The target is a histidine phosphatase family protein from a Poribacteria bacterium: MVFTFHACFRYELISFTWRKSTTMELYLIRHGQSTNNEGTRPRVADPPLTDIGVEQARWVGESLKDEGITRLYASPMLRTLQTARMISDSINLPPHIFVGLHEWGGIWEARGDGTAVQLPGLNRAGMREVCSDVVLSEDVTDQGWWFHEGFAGDIEGMAELSHENGLAFIAHLMEHHGDTEERVAAVSHGGSGGSLISAFFGLPPDVGYSRFTHNNTGVSKLSFTSERKQLLCLNRISHLPPEAITS

The starting binder is a nanobody (VHH): EVQLQASGGGFVQPGGSLRLSCAASGSTFSLFGMGWFRQAPGKEREFVSAIKPDGGGESYYADSVKGRFTISRDNSKNTVYLQMNSLRAEDTATYYCAPLNKDGDALPLKYWGQGTQVTVSS

A model of the two together, with the target as the first chain:
């Protein structure tokens, strides 16, 4: 009958319209506690995880294993690669290095005269020693990954670079995952992770560093559609027992 | 761009007190924790104290100054203070301030400033 046809047609059109929008999700994860986070002195240029940091990484990995993650990205820094390895063990995906996920300032070492010297970071062989199935990008070389000309500890420049890298990562995600319903994970840092969230929402370069904070292995979720960007959660730490919460 | 100015140093007798100030300019400075560092002639720069960016948050002290020094922050003035009590000869040094990253380390600043001299002698 005509009435039944109109009701069915309306429901199908409404349902179809609501289901046309595809949504990918980004799980943004800060690395586990590093030896520099713990307050160990002197500072190490590319610190490893502490024992607690390894346990935090194991727990966050277990919390993700049934989430349907289809790609794992990681910053090129030792602490993020070690965290990503523990996650990889739980979700059975190799980490893909994205160099732009690195922390503000890159790899550097303080000298006794108060100056800073940039260092190249892990090279390809070094990353494979940490995680044998890591997928390396071309900008990770046999000499390392950090070769910024003229870097001299300019805080404004660090903020701008981190923002630009965040935009580049978002563009990468849109190119490779944008019209999908994939759930993607990325292991990053407290500073660059906040910058990424700021870039995602079109906020100024320096806003996210202080406003979007993460504990070690804190998880944030971002939702991507053609019409909508959302922060679904910030700094989820439910995988951690209270005594293992660090920042 | 962040510019740092440490001040409040001077000559003081053992057992005396001094209050150091570190005033910051620039919008990005307020994003970071702050640390005090010191360097005696011929020695390496050493950590003294740190405070988180929220001002009322956690503070940290080197063992050599615990109980004698107090760090504080006035967010309305973008200024960090170091109250130094019960001063000793070994506290003699040039004192510097620096912003800290989320890992608690001084950022790799090109300019730490000239610092402020503290001299403890009778």
């Amino acid at each position: 009958m005509v009435f039944t046809f109109h009701a069915c047609f309306r429901y199908e059109l409404i349902s179809f319209t609501w289901r046309k929008s595809t949504t990918m999700e980004l799980y943004l994860i800060r690395h586990g506690q590093s030896t520099n986070n713990e307050g160990t002195r002197p500072r190490v240029a590319d610190p490893p995880l502490t024992d607690i940091g390894v346990e935090q990484a194991r727990w966050v990995g277990e919390s993700l294993k049934d989430e349907g993650i289809t790609r794992l990205y990681a910053s090129p820094m030792l602490r993020t690669l070690q965290t990503a390895r523990m996650i990889s063990d739980s979700i059975n995906l190799p980490p893909h290095i994205f160099v732009g996920l690195h922390e503000w300032g890159g790899i550097w070492e303080a000298r006794g005269d108060g100056t800073a010297v940039q260092l190249p970071g892990l090279n390809r062989a070094g990353m494979r020693e940490v995680c044998s199935d890591v997928v390396l990008s071309e900008d990770v070389t046999d000499q390392g990954w950090w070769f910024h000309e003229g870097f001299a500890g300019d805080i404004e420049g660090m903020a701008e670079l981190s923002h630009e890298n965040g935009l580049a990562f978002i563009a990468h995600l849109m190119e490779h995952h944008g019209d999908t319903e994939e759930r993607v994970a990325a292991v990053s840092h407290g500073g660059s992770g906040g910058s990424l969230i700021s870039a995602f929402f079109g906020l100024p370069p320096d806003v996210g560093y202080s406003r979007f904070t993460h504990n070690n292995t804190g998880v944030s979720k971002l939702s991507f559609t053609s019409e909508r960007k959302q922060l679904l959660c910030l700094n989820r730490i439910s995988h951690l027992p209270p005594e293992a919460i660090t920042s | 761009e962040v510019q740092l100015q440490a001040s409040g140093g001077g000559f003081v007798q053992p057992g005396g007190s001094l209050r150091l100030s570190c005033a910051a300019s620039g919008s990005t400075f307020s994003l970071f924790g702050m640390g005090w560092f010191r360097q005696a002639p011929g020695k390496e720069r050493e950590f003294v104290s740190a405070i988180k960016p929220d001002g009322g948050g956690e503070s940290y002290y080197a063992d050599s100054v615990k109980g004698r020094f107090t760090i504080s922050r006035d967010n309305s003035k973008n200024t960090v203070y170091l109250q130094m009590n019960s001063l000793r000869a070994e506290d003699t040094a040039t004192y510097y301030c620096a912003p800290l990253n989320k890992d608690g380390d001084a950022l790799p600043l090109k300019y730490w400033g000239q610092g402020t001299q503290v001299t403890v002698s009778s």

The site centers on a polar pocket formed by target R30, H31, N36, N37, R79, E103 and H189. Around it lie G190, G191 and Y209, a loop carrying R43, and a largely hydrophobic surface that includes W104, W108, I155 and M158. The nanobody reaches into the pocket with CDR3, while CDR1 rests near target I155 and Y209. Residues are numbered sequentially along each chain, not by an antibody scheme. Nothing here has been tested at the bench: all structures and effects on binding are computed.

The first design makes the mutation L31W in CDR1, where the leucine lies against target Y209 and S210. Predicted binding is essentially unchanged. The tryptophan keeps these neighbors and also reaches target D206, so there seems to be room for a large ring but little reward for it. The starting design remains the current lead.

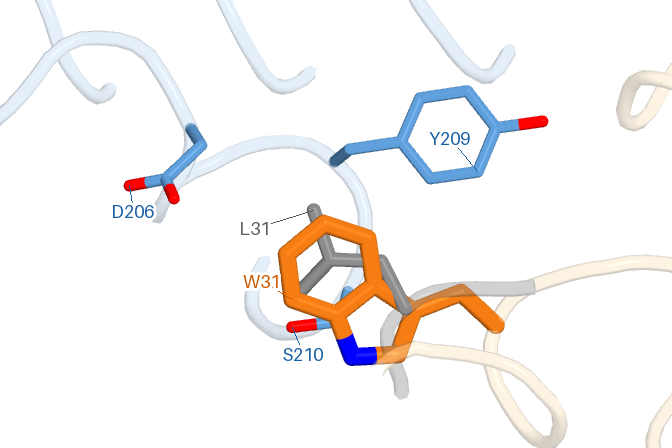
L31W beside target D206, Y209 and S210, with the old side chain in gray, the new one in orange and target residues in blue. The close-ups each come from a single predicted structure, whose polar contacts are dashed; the text goes by what most predictions agree on, which may be fewer bonds.

N101W replaces a CDR3 asparagine that only grazes target Y209. This design is predicted to bind worse, and the mutation is dropped. It cannot be placed reliably on the target, so there are no new contacts to interpret. Possibly the loop needs a small polar residue here to hold its shape.

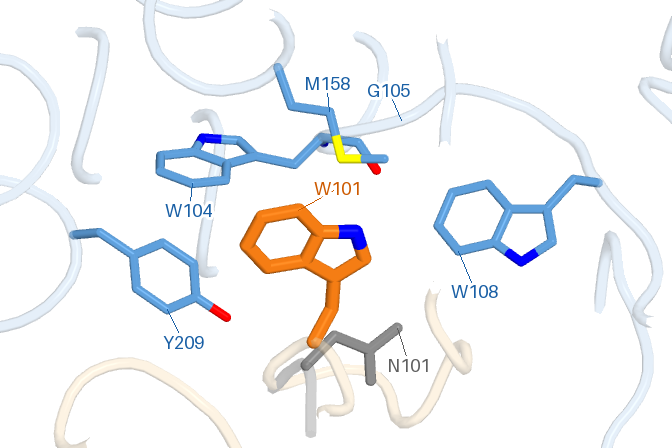
N101W with target W104, W108, M158 and Y209.

Farther along CDR3, D103G removes an aspartate that forms salt bridges with target R30 and R79. Predicted affinity is far lower, and no dependable pose emerges. Glycine leaves the arginines without their negative partner and makes the loop more flexible, either of which could loosen its hold on the pocket. The aspartate stays.

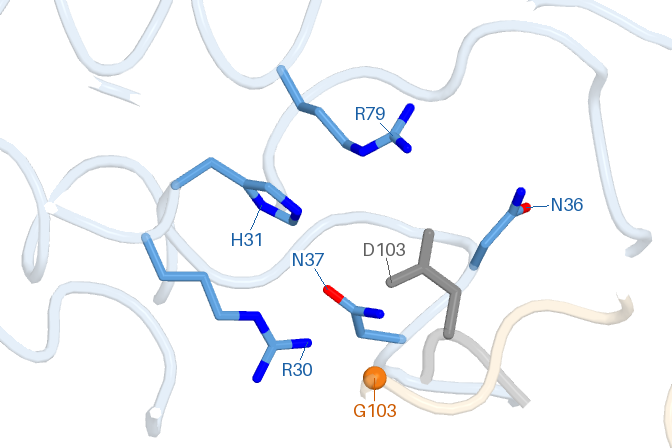
D103G among target R30, H31, N36, N37 and R79.

The next design combines T28R, at a CDR1 threonine that brushes target I155, with D103E, at that same salt-bridging aspartate. Predicted binding is improved, and the design becomes the current lead. Binder R28 makes only glancing contact with target E156, A159 and D206. Binder E103 keeps the salt bridge to target R30, hydrogen bonds to H31, N37 and the backbone of G190, and packs against R79 and H189. It also comes close to the like charge of the target's own E103. Next door, binder K102 gains contact with target G191. The extra methylene of glutamate plausibly carries the carboxylate to more partners in the pocket, but the mutations arrive together, so neither can be credited alone.

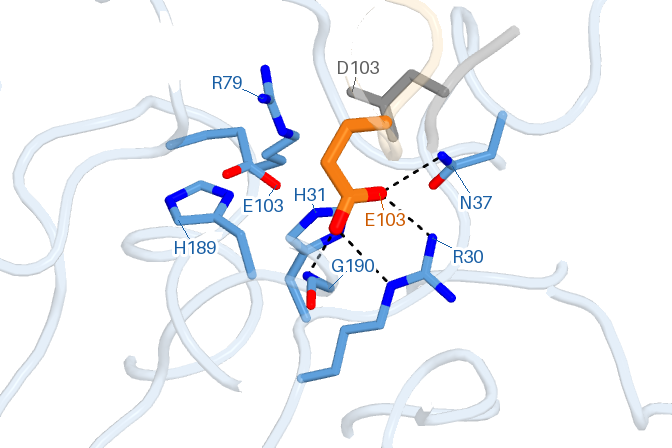
D103E with target R30, H31, N37, R79, E103, H189 and G190.

In the current lead, CDR3 residue D105 hydrogen bonds to target N36 and forms a salt bridge with R79. The mutation D105S is predicted to diminish binding sharply and is not kept. The complex has no well-defined pose. Serine can still hydrogen bond, but it is shorter and neutral, which suggests that the charge or reach of this acid matters too.

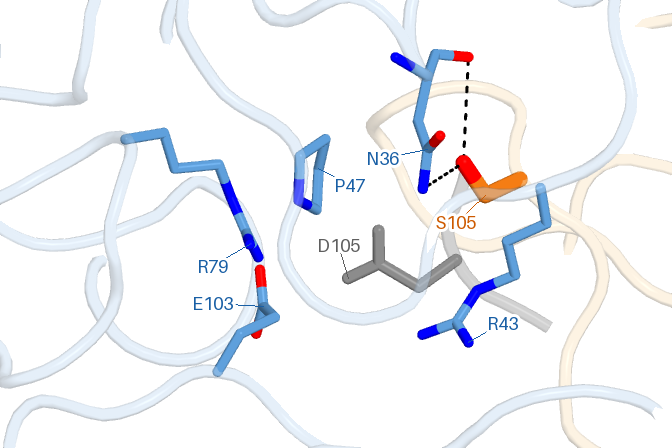
D105S near target N36, R43 and R79.

S27H and K102H are made together. In CDR1, S27 hydrogen bonds to target E156. In CDR3, K102 lies along target G190, G191 and Y209 and hydrogen bonds with Y209. The design ranks far lower and is set aside. Binder H27 finds no lasting partner, while H102 keeps the packing but loses the hydrogen bonds. Changes spread through the pocket: binder E103 gains a salt bridge to target R79 but loses its H189 contact and its backbone hydrogen bond to N37, D105 loses its bridge to R79, and binder K52 sits near the like-charged target R30. A disturbed CDR3 may be the cause, though this design cannot separate the two mutations.

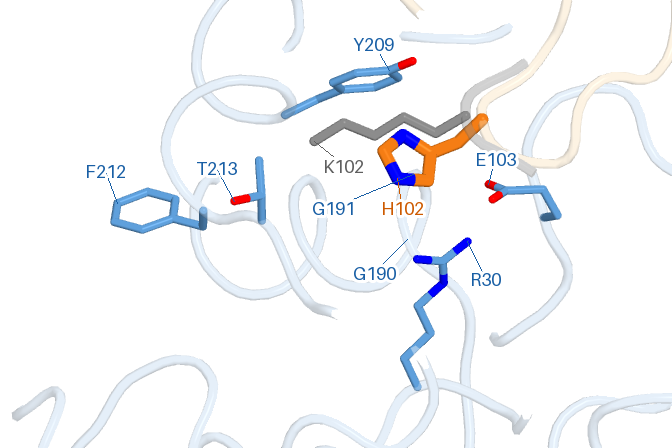
K102H with target R30, G190, G191, Y209 and T213.

S27L changes only the serine that hydrogen bonds to target E156. Predicted affinity holds about level, and the current lead stands. The leucine gives up that bond and just skims target I155. The bond therefore looks dispensable, which hints that its loss was not the main trouble in the double histidine design.

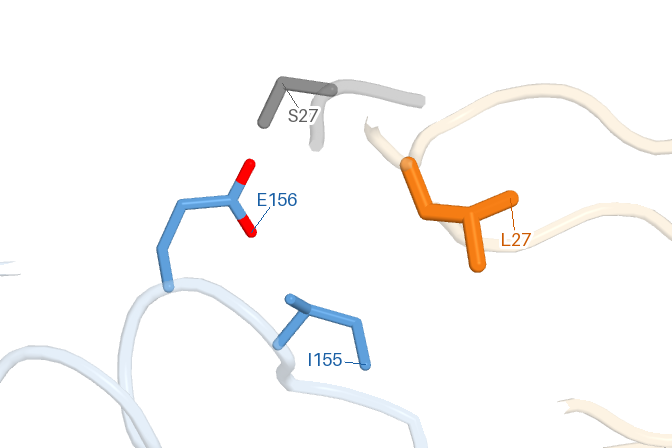
S27L beside target I155 and E156.

P108K alters a CDR3 proline that rests on target W108 and M158. The design ranks about the same and is not adopted. Lysine still packs on W108, exchanges M158 for A116, and hydrogen bonds to the backbone of target F151. Its long aliphatic stem may stand in for the proline ring, making the trade roughly even.

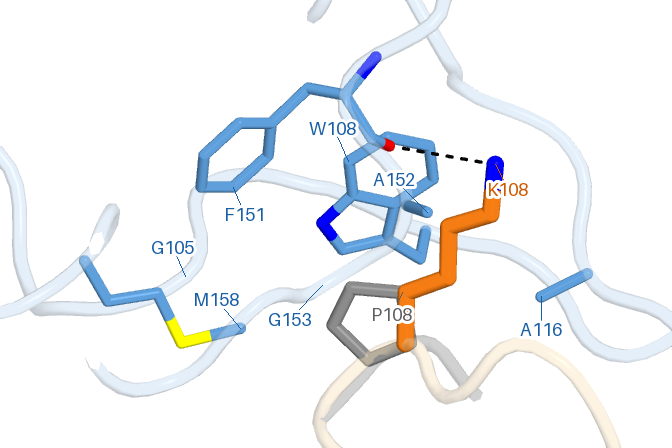
P108K with target W108, A116, F151 and M158.

Two CDR1 mutations follow: G26N, at a glycine with no persistent target contact, and F32V, at a phenylalanine that packs against target W104 and I155. Together they leave predicted binding much as it was, and neither is retained. Binder N26 is likewise unengaged, and V32 keeps I155 but no longer reaches W104. Unless the two effects cancel, the aromatic ring contributes little.

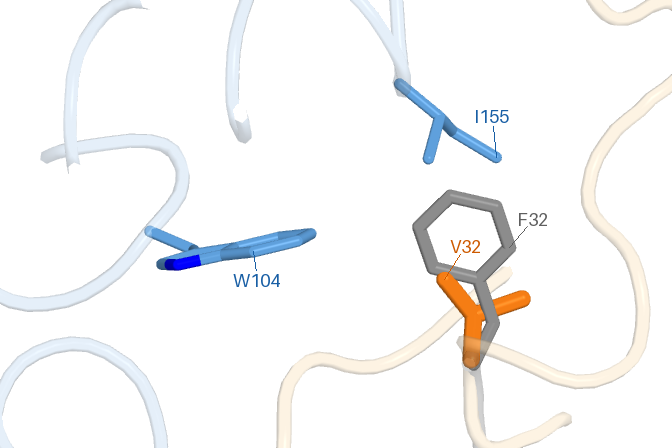
F32V beside target W104 and I155.

S27Q puts a longer polar side chain in place of the serine bonded to target E156. The design is predicted to bind neither better nor worse, so serine remains. Glutamine makes only faint contact with E156. As with leucine, the hydrogen bond disappears at no evident cost, perhaps because water competes well for it at the rim of the interface.

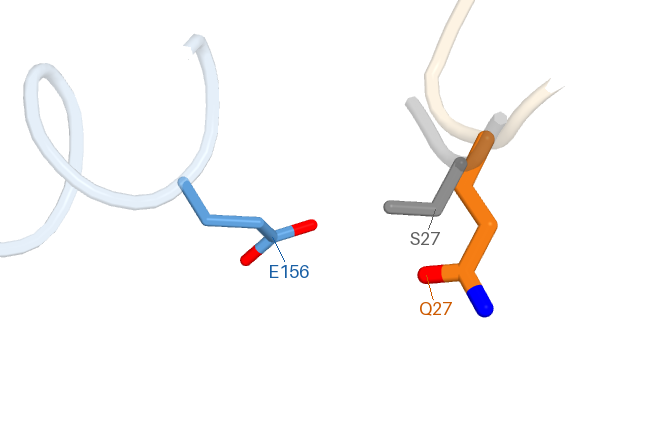
S27Q next to target E156.

F32L, made alone, replaces the ring that touches target W104 and I155. Predicted binding is effectively unchanged, and the current lead is kept. Like valine, leucine holds on to I155 only, while in CDR2 binder E58 gains a hydrogen bond to target S247. A modest hydrophobic side chain appears sufficient at position 32.

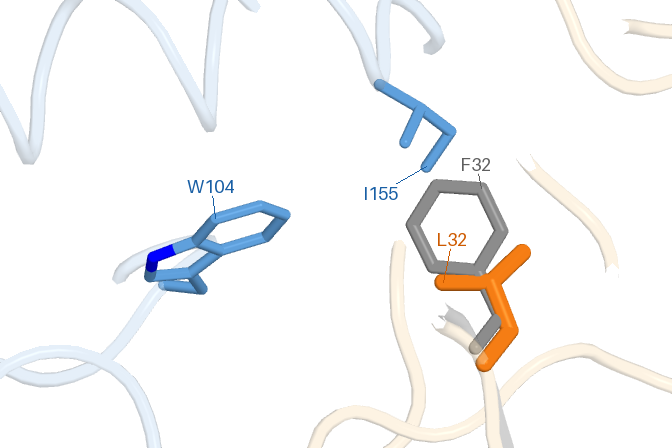
F32L beside target W104 and I155.

N101L returns to the CDR3 asparagine, which in the current lead hydrogen bonds to the backbone of target W104. Predicted binding is greatly reduced, and the mutation is rejected. No trustworthy pose is found. Leucine is close to asparagine in size, so bulk alone is unlikely to explain both this result and that of tryptophan. The common loss is the side-chain amide, which may help position the loop.

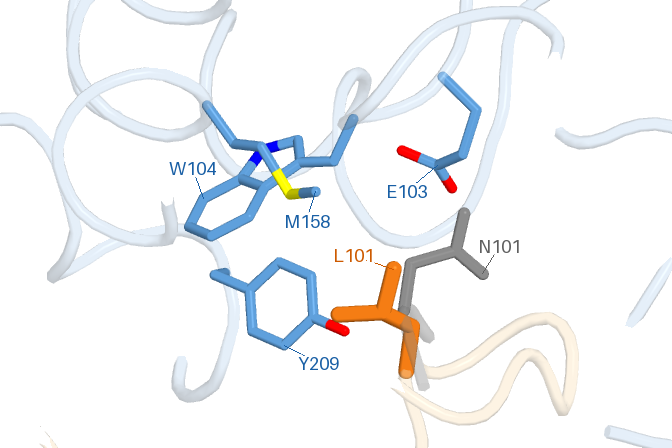
N101L with target E103, W104, M158 and Y209.

A106I enlarges a CDR3 alanine that has no consistent contact with the target. The mutation is predicted to boost binding, and this design takes over as the current lead. The isoleucine packs against target R43. Binder L100 now meets that arginine too, while framework residue F47 loses contact with it. Although arginine is charged at its tip, its stem offers a nonpolar surface, and the branched side chain probably covers an area that alanine could not reach.

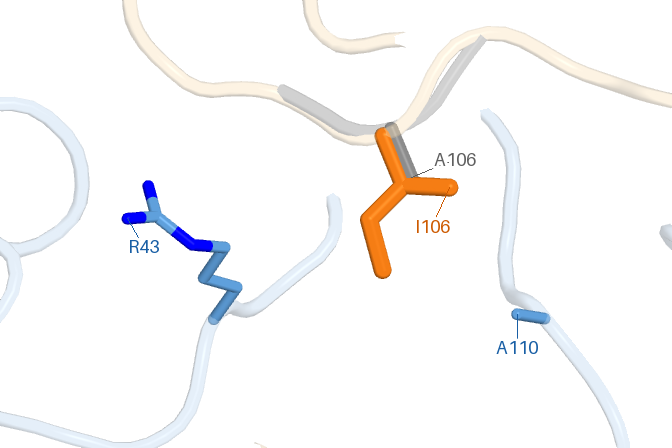
A106I beside target R43 and A110.

E103V replaces the binder glutamate that forms a salt bridge with target R30 and hydrogen bonds to H31, N37 and G190. The design is predicted to bind far worse and is discarded. It yields no convincing pose. Valine relieves the close approach to target E103, but brings neither charge nor side-chain hydrogen bonds to a very polar pocket. Since glycine fared similarly, the carboxylate is the likely requirement.

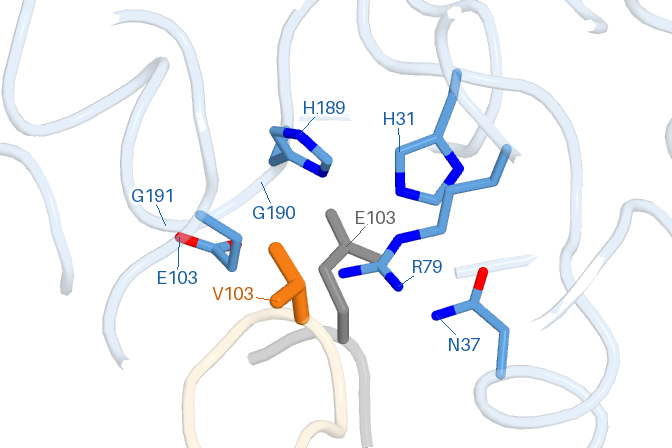
E103V, laid onto the earlier design's pose, among target H31, N37, R79, E103, H189 and G190.

K102Y changes the lysine that runs along target G190 and G191 and both packs and hydrogen bonds with Y209. Predicted affinity is higher, and the design becomes the current lead. Tyrosine loses the hydrogen bonds but keeps the packing and extends it to target R30 and T213. The other end of the interface shifts too. Binder V2 gains target G153, L31 trades Y209 for W104, and R28 exchanges its I155 contact and E156 salt bridge for a backbone hydrogen bond to E156. A broad ring may fit well over the glycines while removing a positive charge near R30. Histidine is also a ring and mostly neutral, but it reached neither R30 nor T213, so size may be the difference, with the caveat that it was tried only alongside S27H.

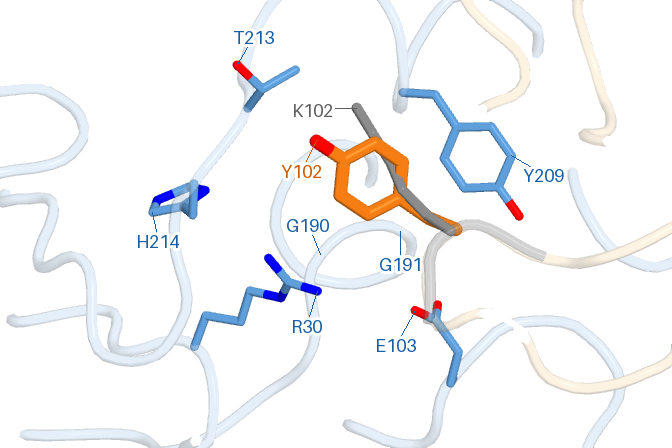
K102Y with target R30, G190, G191, Y209 and T213.

This design is the best overall. It carries T28R, K102Y, D103E and A106I, ranks far higher than the start, and has a confidently predicted interface: EVQLQASGGGFVQPGGSLRLSCAASGSRFSLFGMGWFRQAPGKEREFVSAIKPDGGGESYYADSVKGRFTISRDNSKNTVYLQMNSLRAEDTATYYCAPLNYEGDILPLKYWGQGTQVTVSS

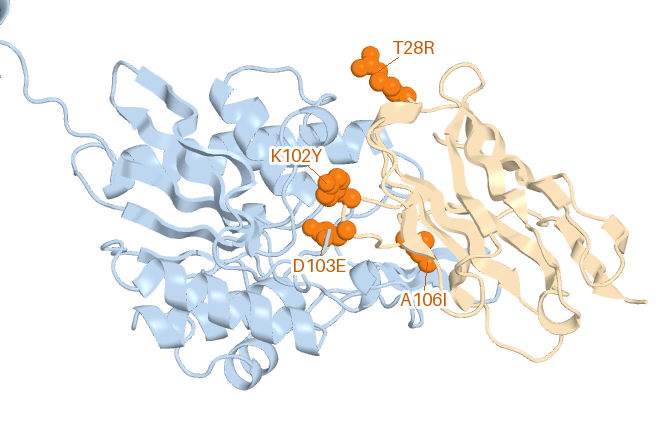
The whole final complex, with the target in pale blue, the binder in pale orange and the side chains that differ from the start as orange spheres.

For this target, the predictions favor an interface carried by CDR3. Binder position 103 needs an acid facing target R30, H31 and N37, with glutamate in the best design, and position 105 needs an aspartate for target N36 and R79. Asparagine is favored at 101, where it bonds to the backbone of target W104. Around these polar anchors, added packing helps: tyrosine at 102 over target G190, G191 and Y209, and isoleucine at 106 against target R43. Binder positions 27, 31, 32 and 108 tolerate the substitutions tried but gain nothing clear from them, and arginine at 28 is never assessed alone. The changes to avoid are neutralizing either acid, placing a hydrophobic residue at 101, and pairing histidines at 27 and 102.